The target is an 8-oxo-dGTP diphosphatase from Microbacterium, possibly a single domain of the protein. The site combines several loops with neighbouring strands and a short helical stretch, and it presents both charged and nonpolar groups to a 79-residue minibinder. All structures and binding effects described here are inferred by computation and have not been observed experimentally.

Target sequence: MPLPEVCVVFVMRTGADGLEVLLGDRLTGAGRGRIVGAGSALQRGETARDAAVRGLLEEVGVGVAASDLREAGVVERHFPTRRTLSEHATVFVCRRFTGVPAASATLAPRWFPLGEIPYGRMRADTVRWLPGVLRGGSVDARFTFGADLSTVVLEAS

Starting binder sequence: MEEEISEEEYREFREEMLEFVDEDIDRYIKRARKEGKELDEEAIREFAKNLMGSGAGDASLQFYVTKEEIVERVKEKLQ

Here is the predicted structure of the unmutated complex.
Amino acid sequence: MPLPEVCVVFVMRTGADGLEVLLGDRLTGAGRGRIVGAGSALQRGETARDAAVRGLLEEVGVGVAASDLREAGVVERHFPTRRTLSEHATVFVCRRFTGVPAASATLAPRWFPLGEIPYGRMRADTVRWLPGVLRGGSVDARFTFGADLSTVVLEAS
Amino acid sequence: MEEEISEEEYREFREEMLEFVDEDIDRYIKRARKEGKELDEEAIREFAKNLMGSGAGDASLQFYVTKEEIVERVKEKLQ
Repeated sequence: MPLPEVCVVFVMRTGADGLEVLLGDRLTGAGRGRIVGAGSALQRGETARDAAVRGLLEEVGVGVAASDLREAGVVERHFPTRRTLSEHATVFVCRRFTGVPAASATLAPRWFPLGEIPYGRMRADTVRWLPGVLRGGSVDARFTFGADLSTVVLEAS
Repeated sequence: MEEEISEEEYREFREEMLEFVDEDIDRYIKRARKEGKELDEEAIREFAKNLMGSGAGDASLQFYVTKEEIVERVKEKLQ
């Protein structure tokens, strides 16, 4: 059975002191309390790109054109002791957007300068790939988490 | 290669998902009451839609729970 599919979109802007990325506090589900990028689970028949456009609008009120999304790659997170958490995430970056980010029932968004991203509040794999992705790079990685659901015990490319 | 889940595993995973759903519903209702908001059908359906569409960590929800189940659970907890 294939992993459940999600997309995550890192919207970026130029702030007063340099580049910033839109992240947020997760308010619901198994990820509640973590800092994440905006995103969505893919609906049946939906491409990751279409889910990204829809999810940004629904979750934080931000509009993007599908053509403005840079597809940066894929991250798989595997939780063998808690399989319902496992997921296949398609990663996008976008520097053009409309609207003012606003909280929804699921995410409370905030802008973070790139040097102030709170990786300690994010899934432990994120620090290994997000900095490169935000600088224009890509990711193609698979992470396995230990029984504590927090420690990366295996990384593969 | 991942194995197909058994009927016993499906039931266990669904129970786990419903526990998360019920926790989220409890928080939603608590927030609405604190803010003095009345939860009509439209608001409840919007909440269920957002919960089903949310990303990381919740992607499995759609395989075990439906939007209509979430709506019904909210209504039951409001009684």

At the start, the binder's first helix runs past target residues 82 to 84 and 28 to 32. The end of its second helix and the following loop meet target Pro4, Arg26, Ser40 to Leu42 and Glu87. All mutations are in the binder, and each candidate is built on and compared with the best design so far.

The first candidate combines Glu9 to Leu, Asp24 to Glu and Arg27 to Lys, and this form is predicted to grip the target far less tightly. It has no reliable docked arrangement. Previously, Glu9 formed a salt bridge with target Arg83, Asp24 hydrogen-bonded to the backbone of target Gly29, and Arg27 lay against target Arg32. Disturbing these widely spaced contacts together may unseat the first helix.

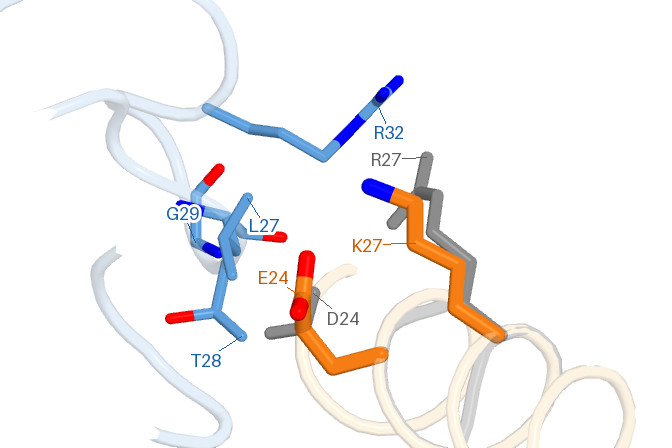
Asp24 to Glu and Arg27 to Lys, overlaid on the earlier pose near target Thr28, Gly29 and Arg32, with old side chains gray, new ones orange and target residues blue. Dashes in these pictures mark polar contacts in a single prediction; some don't hold up in repeat predictions, and the text doesn't count them.

With Met17 to His and Ala56 to Glu, the modelled complex seems more tightly bound. His17 rests on target Thr84, as methionine did. In the loop, alanine hardly reached the target, whereas Glu56 lies against target Val36 and forms salt bridges with target Arg77 and Arg123. An acid suits this basic patch and plausibly explains the gain, although neither mutation is tested alone. Both are carried forward.

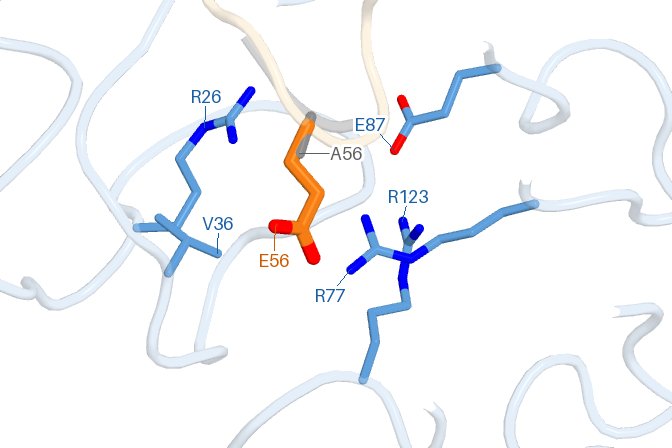
Ala56 to Glu among target Arg26, Val36, Arg77, Glu87 and Arg123.

Carrying Glu2 to Asp and Glu16 to Arg, the binder is expected to bind worse than the best design so far. Asp2 adds contacts with target Pro2 and the Leu3 backbone. On the first helix, however, the salt bridge from Glu16 to target Arg82 gives way to neighbouring positive charges, whose repulsion may outweigh those additions.

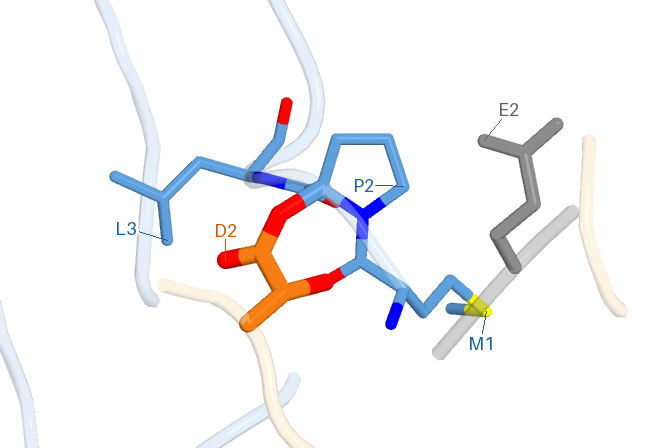
Glu2 to Asp near target Met1, Pro2 and Leu3, with the old binder overlaid on the new pose.

The complex with the Gln79 to Arg variant is predicted to hold about as tightly as the best design so far. Neither side chain at the binder's C-terminus makes a lasting target contact, and the mutation is not kept.

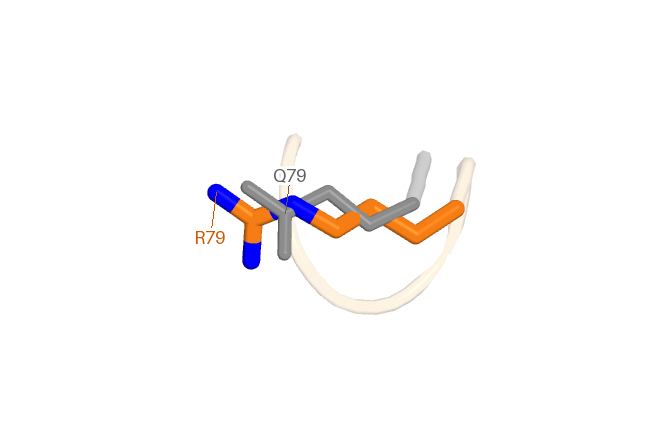
Gln79 to Arg, with no target residue near enough to be drawn.

Glu9 to Arg with Glu56 to Leu likely disfavors complex formation strongly in the model. Arg9 places a positive charge beside target Arg83, its former salt-bridge partner. Leu56 touches target Val6, Val8 and Val36 but cannot pair with target Arg77 or Arg123. The added nonpolar contact apparently fails to compensate for the electrostatic losses.

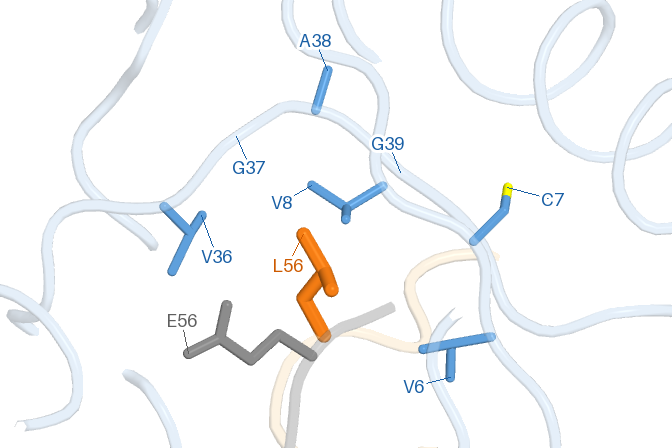
Glu56 to Leu beside target Val6, Val8 and Val36.

The form with Glu9 to Leu and Asp24 to Gly is predicted to grip the target much less tightly, and its placement is uncertain. Leucine cannot keep the salt bridge to target Arg83. Glycine has no side chain to meet target Thr28 and Gly29, and it may also destabilize the helix.

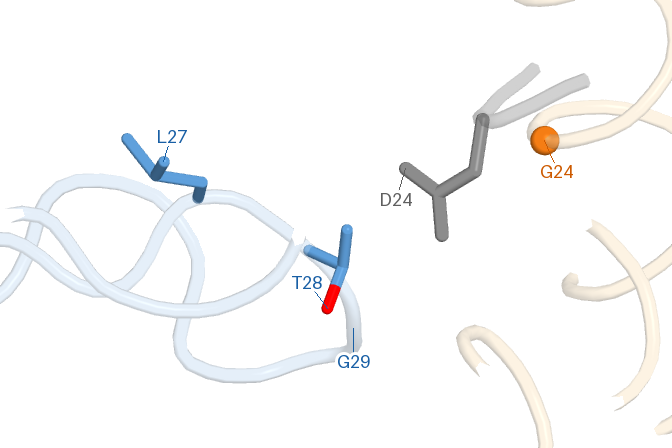
Asp24 to Gly beside target Leu27, Thr28 and Gly29.

With Phe13 to Leu, Glu16 to Arg and Phe63 to Ser, the computed complex seems far more loosely bound and has no dependable pose. The mutations remove the aromatic rings that covered target Thr84 and Pro4 and reverse the charge facing target Arg82. Any or all of these could be responsible.

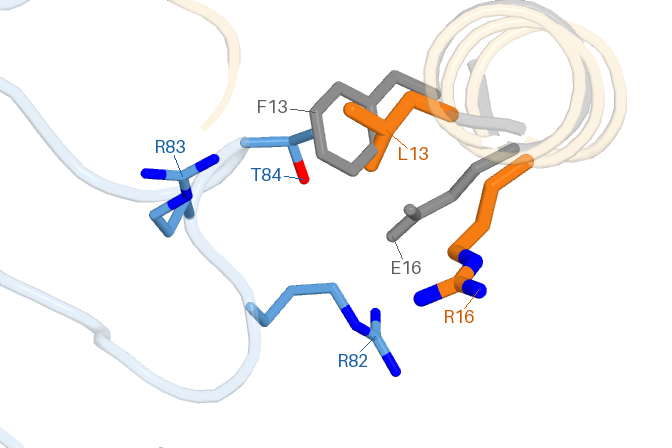
Glu16 to Arg and Phe13 to Leu near target Arg82, Arg83 and Thr84.

Carrying Phe63 to Tyr alone, the binder is predicted to bind better than the best design so far, and the mutation is retained. Tyrosine keeps the loop's contact with target Pro4, consistent with the favorable stacking of aromatic rings on proline. No new hydrogen bond appears, so the contacts leave the benefit of the hydroxyl unexplained.

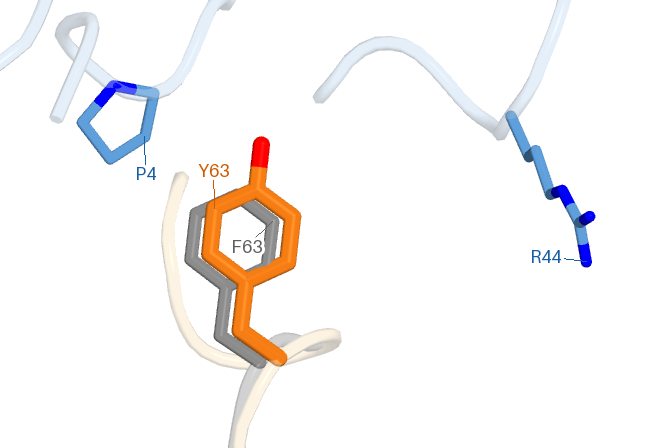
Phe63 to Tyr near target Pro4 and Arg44.

The complex with the Phe13 to Leu and Arg27 to Phe variant is expected to hold far less tightly than the best design so far. Phe27 stays against target Arg32 without the like charge, and binder Asp24 now pairs with that arginine. However, Leu13 reaches only target Thr84, where phenylalanine also touched Arg83. Binder Glu9 loses its salt bridge and Phe20 leaves target Gly29 and Ala30, suggesting a less well seated helix.

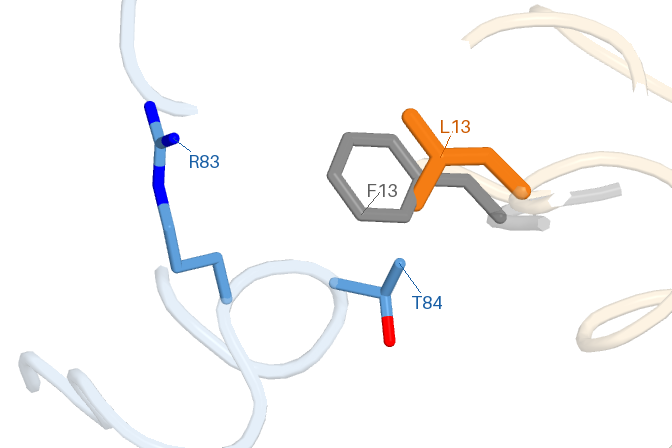
Phe13 to Leu beside target Arg83 and Thr84.

Asp24 to Asn with Ala59 to His likely disfavors complex formation by a wide margin, with no reliable pose computed. Asparagine is similar in size to aspartate but, lacking the charge, may accept the hydrogen bond from target Gly29 less well. Histidine may crowd the loop where alanine sat against target Pro4.

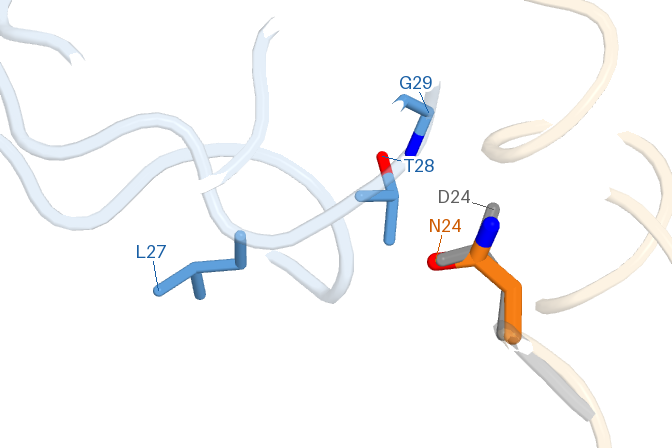
Asp24 to Asn near target Leu27, Thr28 and Gly29, with the variant overlaid on the earlier pose.

The Gly55 to Asp form is predicted to grip the target far less tightly. Glycine only grazed the surface, while aspartate presses against target Val6, Gly39 and Ser40 and forms a salt bridge with target Arg26. Meanwhile, binder Ser54 loses its backbone hydrogen bond to target Ala41, and binder Glu56 comes close to the like charge of target Glu87. The new side chain probably distorts a closely fitted loop, at a cost that the salt bridge cannot repay.

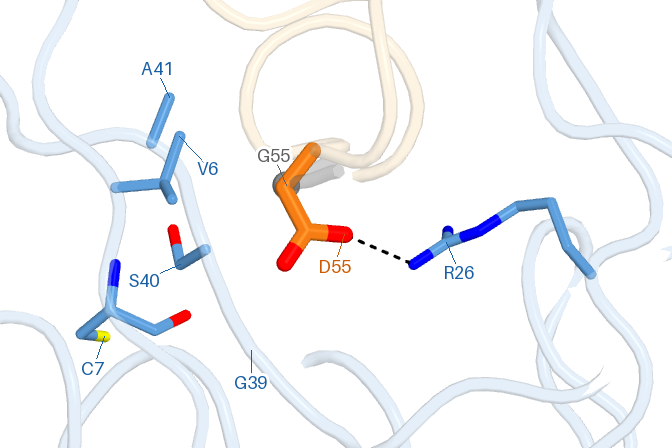
Gly55 to Asp among target Val6, Arg26, Gly39, Ser40 and Ala41.

With Lys49 to Arg and Asn50 to Leu, the modelled complex seems more tightly bound. Arg49, like lysine, only skims target Glu58. Leu50 settles against that residue where asparagine made glancing contact, and binder Phe47 now rests on target Ala105. Closer packing of the second helix may explain the gain, despite a lost hydrogen bond from binder Glu16 to target Thr84. Both mutations are carried forward.

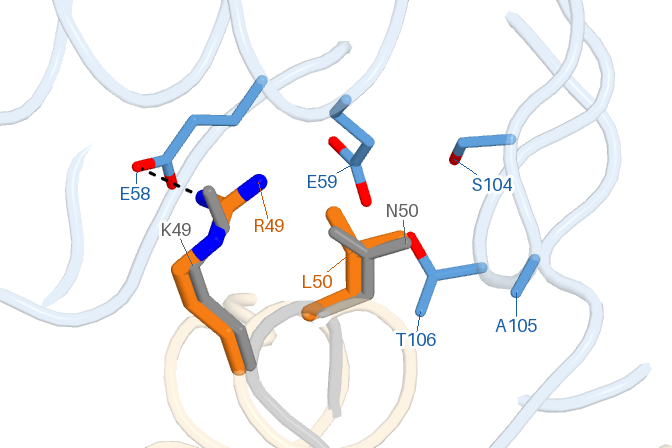
Asn50 to Leu and Lys49 to Arg near target Glu58, Glu59 and Ser104 to Thr106.

Carrying Asp24 to Glu, Leu51 to Val and Tyr63 to Arg, the binder is expected to bind much worse than the best design so far. Glu24 preserves the contacts of aspartate, and Arg63 keeps target Pro4 while reaching Met1 and the Pro2 backbone. The shorter Val51 loses target Thr28, and packing on target Ala30, Val36 and Ala105 also disappears. New contacts at the target's N-terminus seem a poor exchange for these.

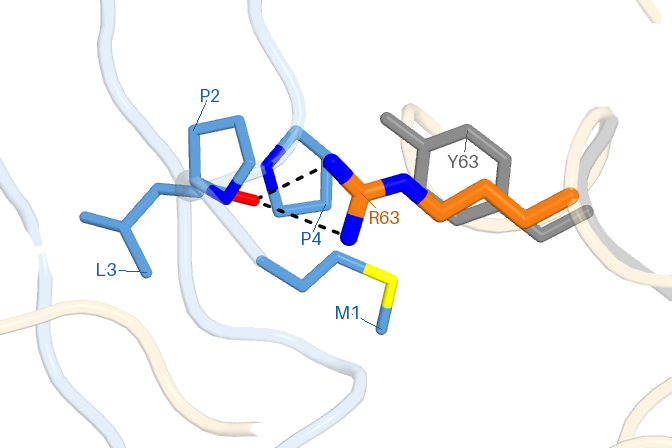
Tyr63 to Arg beside target Met1 to Pro4.

The complex with the Phe20 to Leu and Glu56 to Ser variant is predicted to hold about as tightly as the best design so far. Leu20 keeps target Ala30 but not Gly29. Ser56 gives up the salt bridges and instead hydrogen-bonds to target Arg77 and Glu87. A neutral polar residue may therefore serve here, unless the two mutations offset each other. The pair is not adopted.

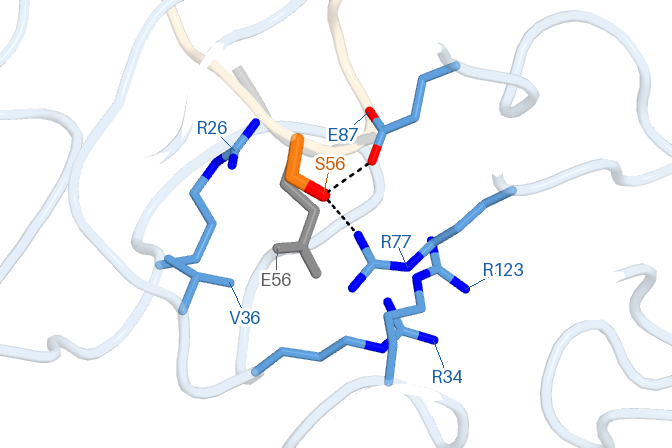
Glu56 to Ser among target Arg26, Arg34, Val36, Arg77, Glu87 and Arg123.

Leu50 to Trp with Gln62 to Tyr likely disfavors complex formation strongly, and the model finds no trustworthy pose. Tryptophan may be too bulky for the place leucine occupied against target Glu58. Tyrosine may be unable to reproduce the hydrogen bond from Gln62 to the backbone of target Leu42.

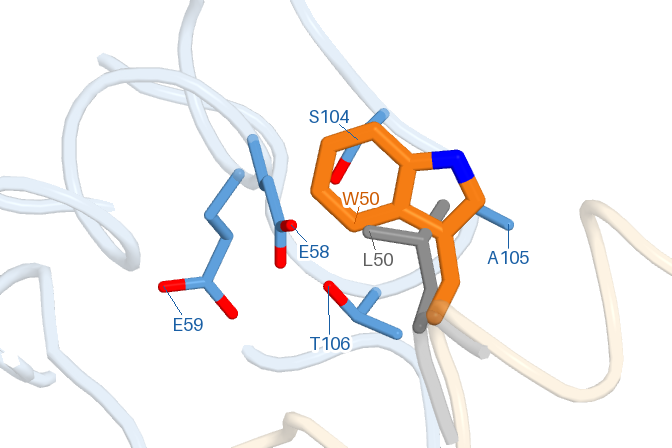
Leu50 to Trp near target Glu58, Glu59 and Ser104 to Thr106.

The form with Ala59 to Leu and Ser60 to Leu is predicted to grip the target less tightly. Leu59 moves from target Pro4 to Ala30, Thr84 and Leu85. Leu60 touches target Pro4 and Val6 but lacks serine's hydrogen bond to the Thr84 backbone. The added bulk appears to shift the loop, since binder Asp58 and Glu56 lose salt bridges with target Arg26 and Arg123, respectively.

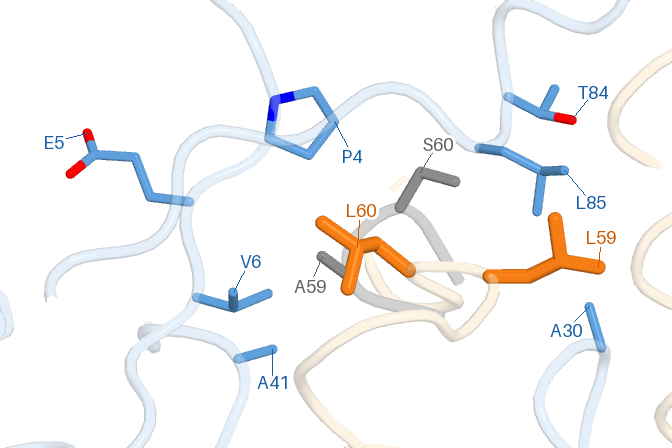
Ala59 to Leu and Ser60 to Leu near target Pro4, Val6, Ala30, Thr84 and Leu85, with the old binder overlaid on the new pose.

With Arg27 to Glu, Glu56 to Ala and Ser60 to Arg, the computed complex seems more loosely bound. Glu27 leaves target Arg32, which pairs with binder Glu23 instead. Ala56 forfeits the salt bridges to target Arg77 and Arg123, and Arg60 loses the hydrogen bond to target Thr84. These polar losses in the loop are a plausible cause.

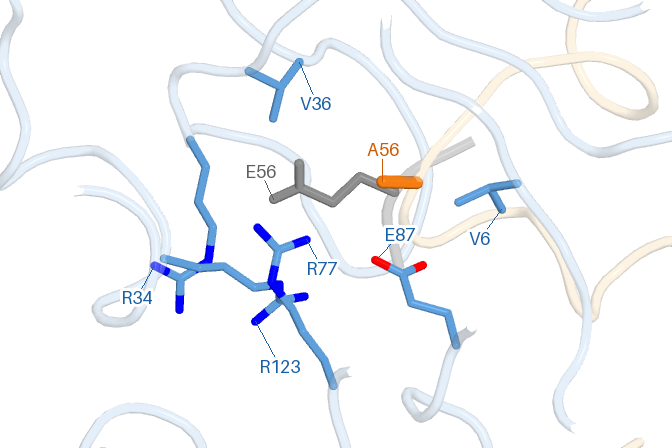
Glu56 to Ala near target Arg34, Val36, Arg77, Glu87 and Arg123.

Carrying Arg27 to Glu and Ser60 to Leu, the binder is predicted to bind far worse than the best design so far. Glu27 touches target Arg32 without forming a salt bridge. Leu60 lies on target Pro4 and Thr84, but the hydrogen bond is again absent, as is the salt bridge between binder Asp58 and target Arg26. This recurrence suggests that a small polar residue at position 60 helps position the loop.

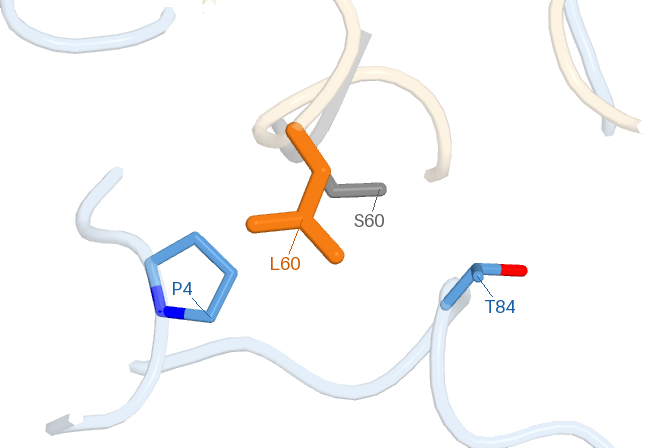
Ser60 to Leu beside target Pro4 and Thr84.

The complex with the Glu4 to Gly, Ile5 to Val and Phe20 to Leu variant is expected to hold more tightly than the best design so far. Gly4 only brushes target Met1 and Arg83, where glutamate had no stable contact, and Val5 loses isoleucine's faint contact with Arg83. Leu20 keeps target Ala30 but not Gly29. These contacts do not account for the gain. All three mutations are retained.

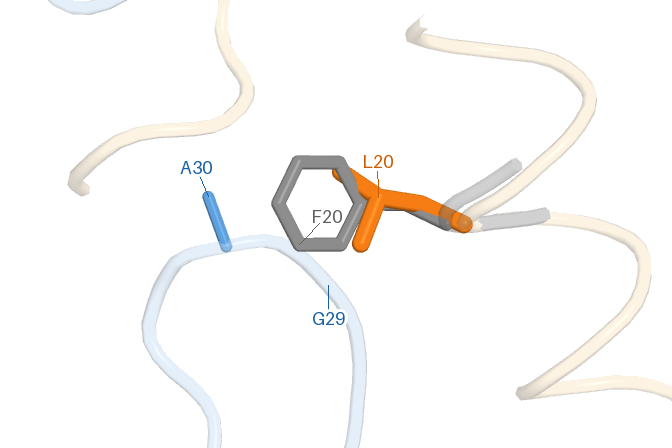
Phe20 to Leu beside target Gly29 and Ala30.

This candidate is the best overall, with a confidently modelled interface and much stronger predicted binding than the start. It carries Gly4, Val5, His17, Leu20, Arg49, Leu50, Glu56 and Tyr63. In this model, Arg49 forms a salt bridge with target Glu58, and Glu56 also pairs with target Arg34.

Final binder sequence: MEEGVSEEEYREFREEHLELVDEDIDRYIKRARKEGKELDEEAIREFARLLMGSGEGDASLQYYVTKEEIVERVKEKLQ

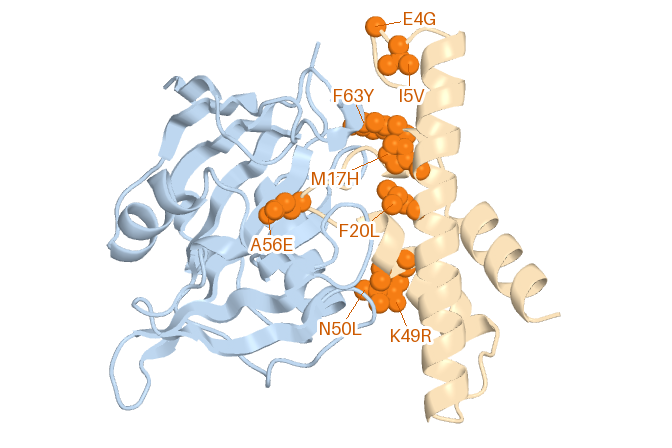
The whole final complex, with the target pale blue, the binder pale orange and side chains that differ from the start as orange spheres.

The predictions favor a binder that meets this target's arginines with acids: Glu9 for target Arg83, Glu16 for Arg82, Asp58 for Arg26, and Glu56 for Arg34, Arg77 and Arg123, although serine may also serve at position 56. They favor Asp24 at the backbone of target Gly29, Phe13 on target Thr84, Tyr63 on target Pro4, and leucines at binder positions 20, 50 and 51 for packing. The binder's loop appears to need small residues at Gly55, Ala59 and Ser60, with Ser60 and Gln62 hydrogen-bonding to the target backbone.

The predictions argue against positive charges facing target Arg82 and Arg83, and against extra bulk at binder positions 55, 59 and 60, even when it adds contacts. Binder Arg27 is an exception to charge matching, since no candidate that replaces it improves predicted binding. Most of these preferences rest on combined mutations; among the interface positions, only the preferences for tyrosine over phenylalanine at 63 and glycine over aspartate at 55 are tested in isolation.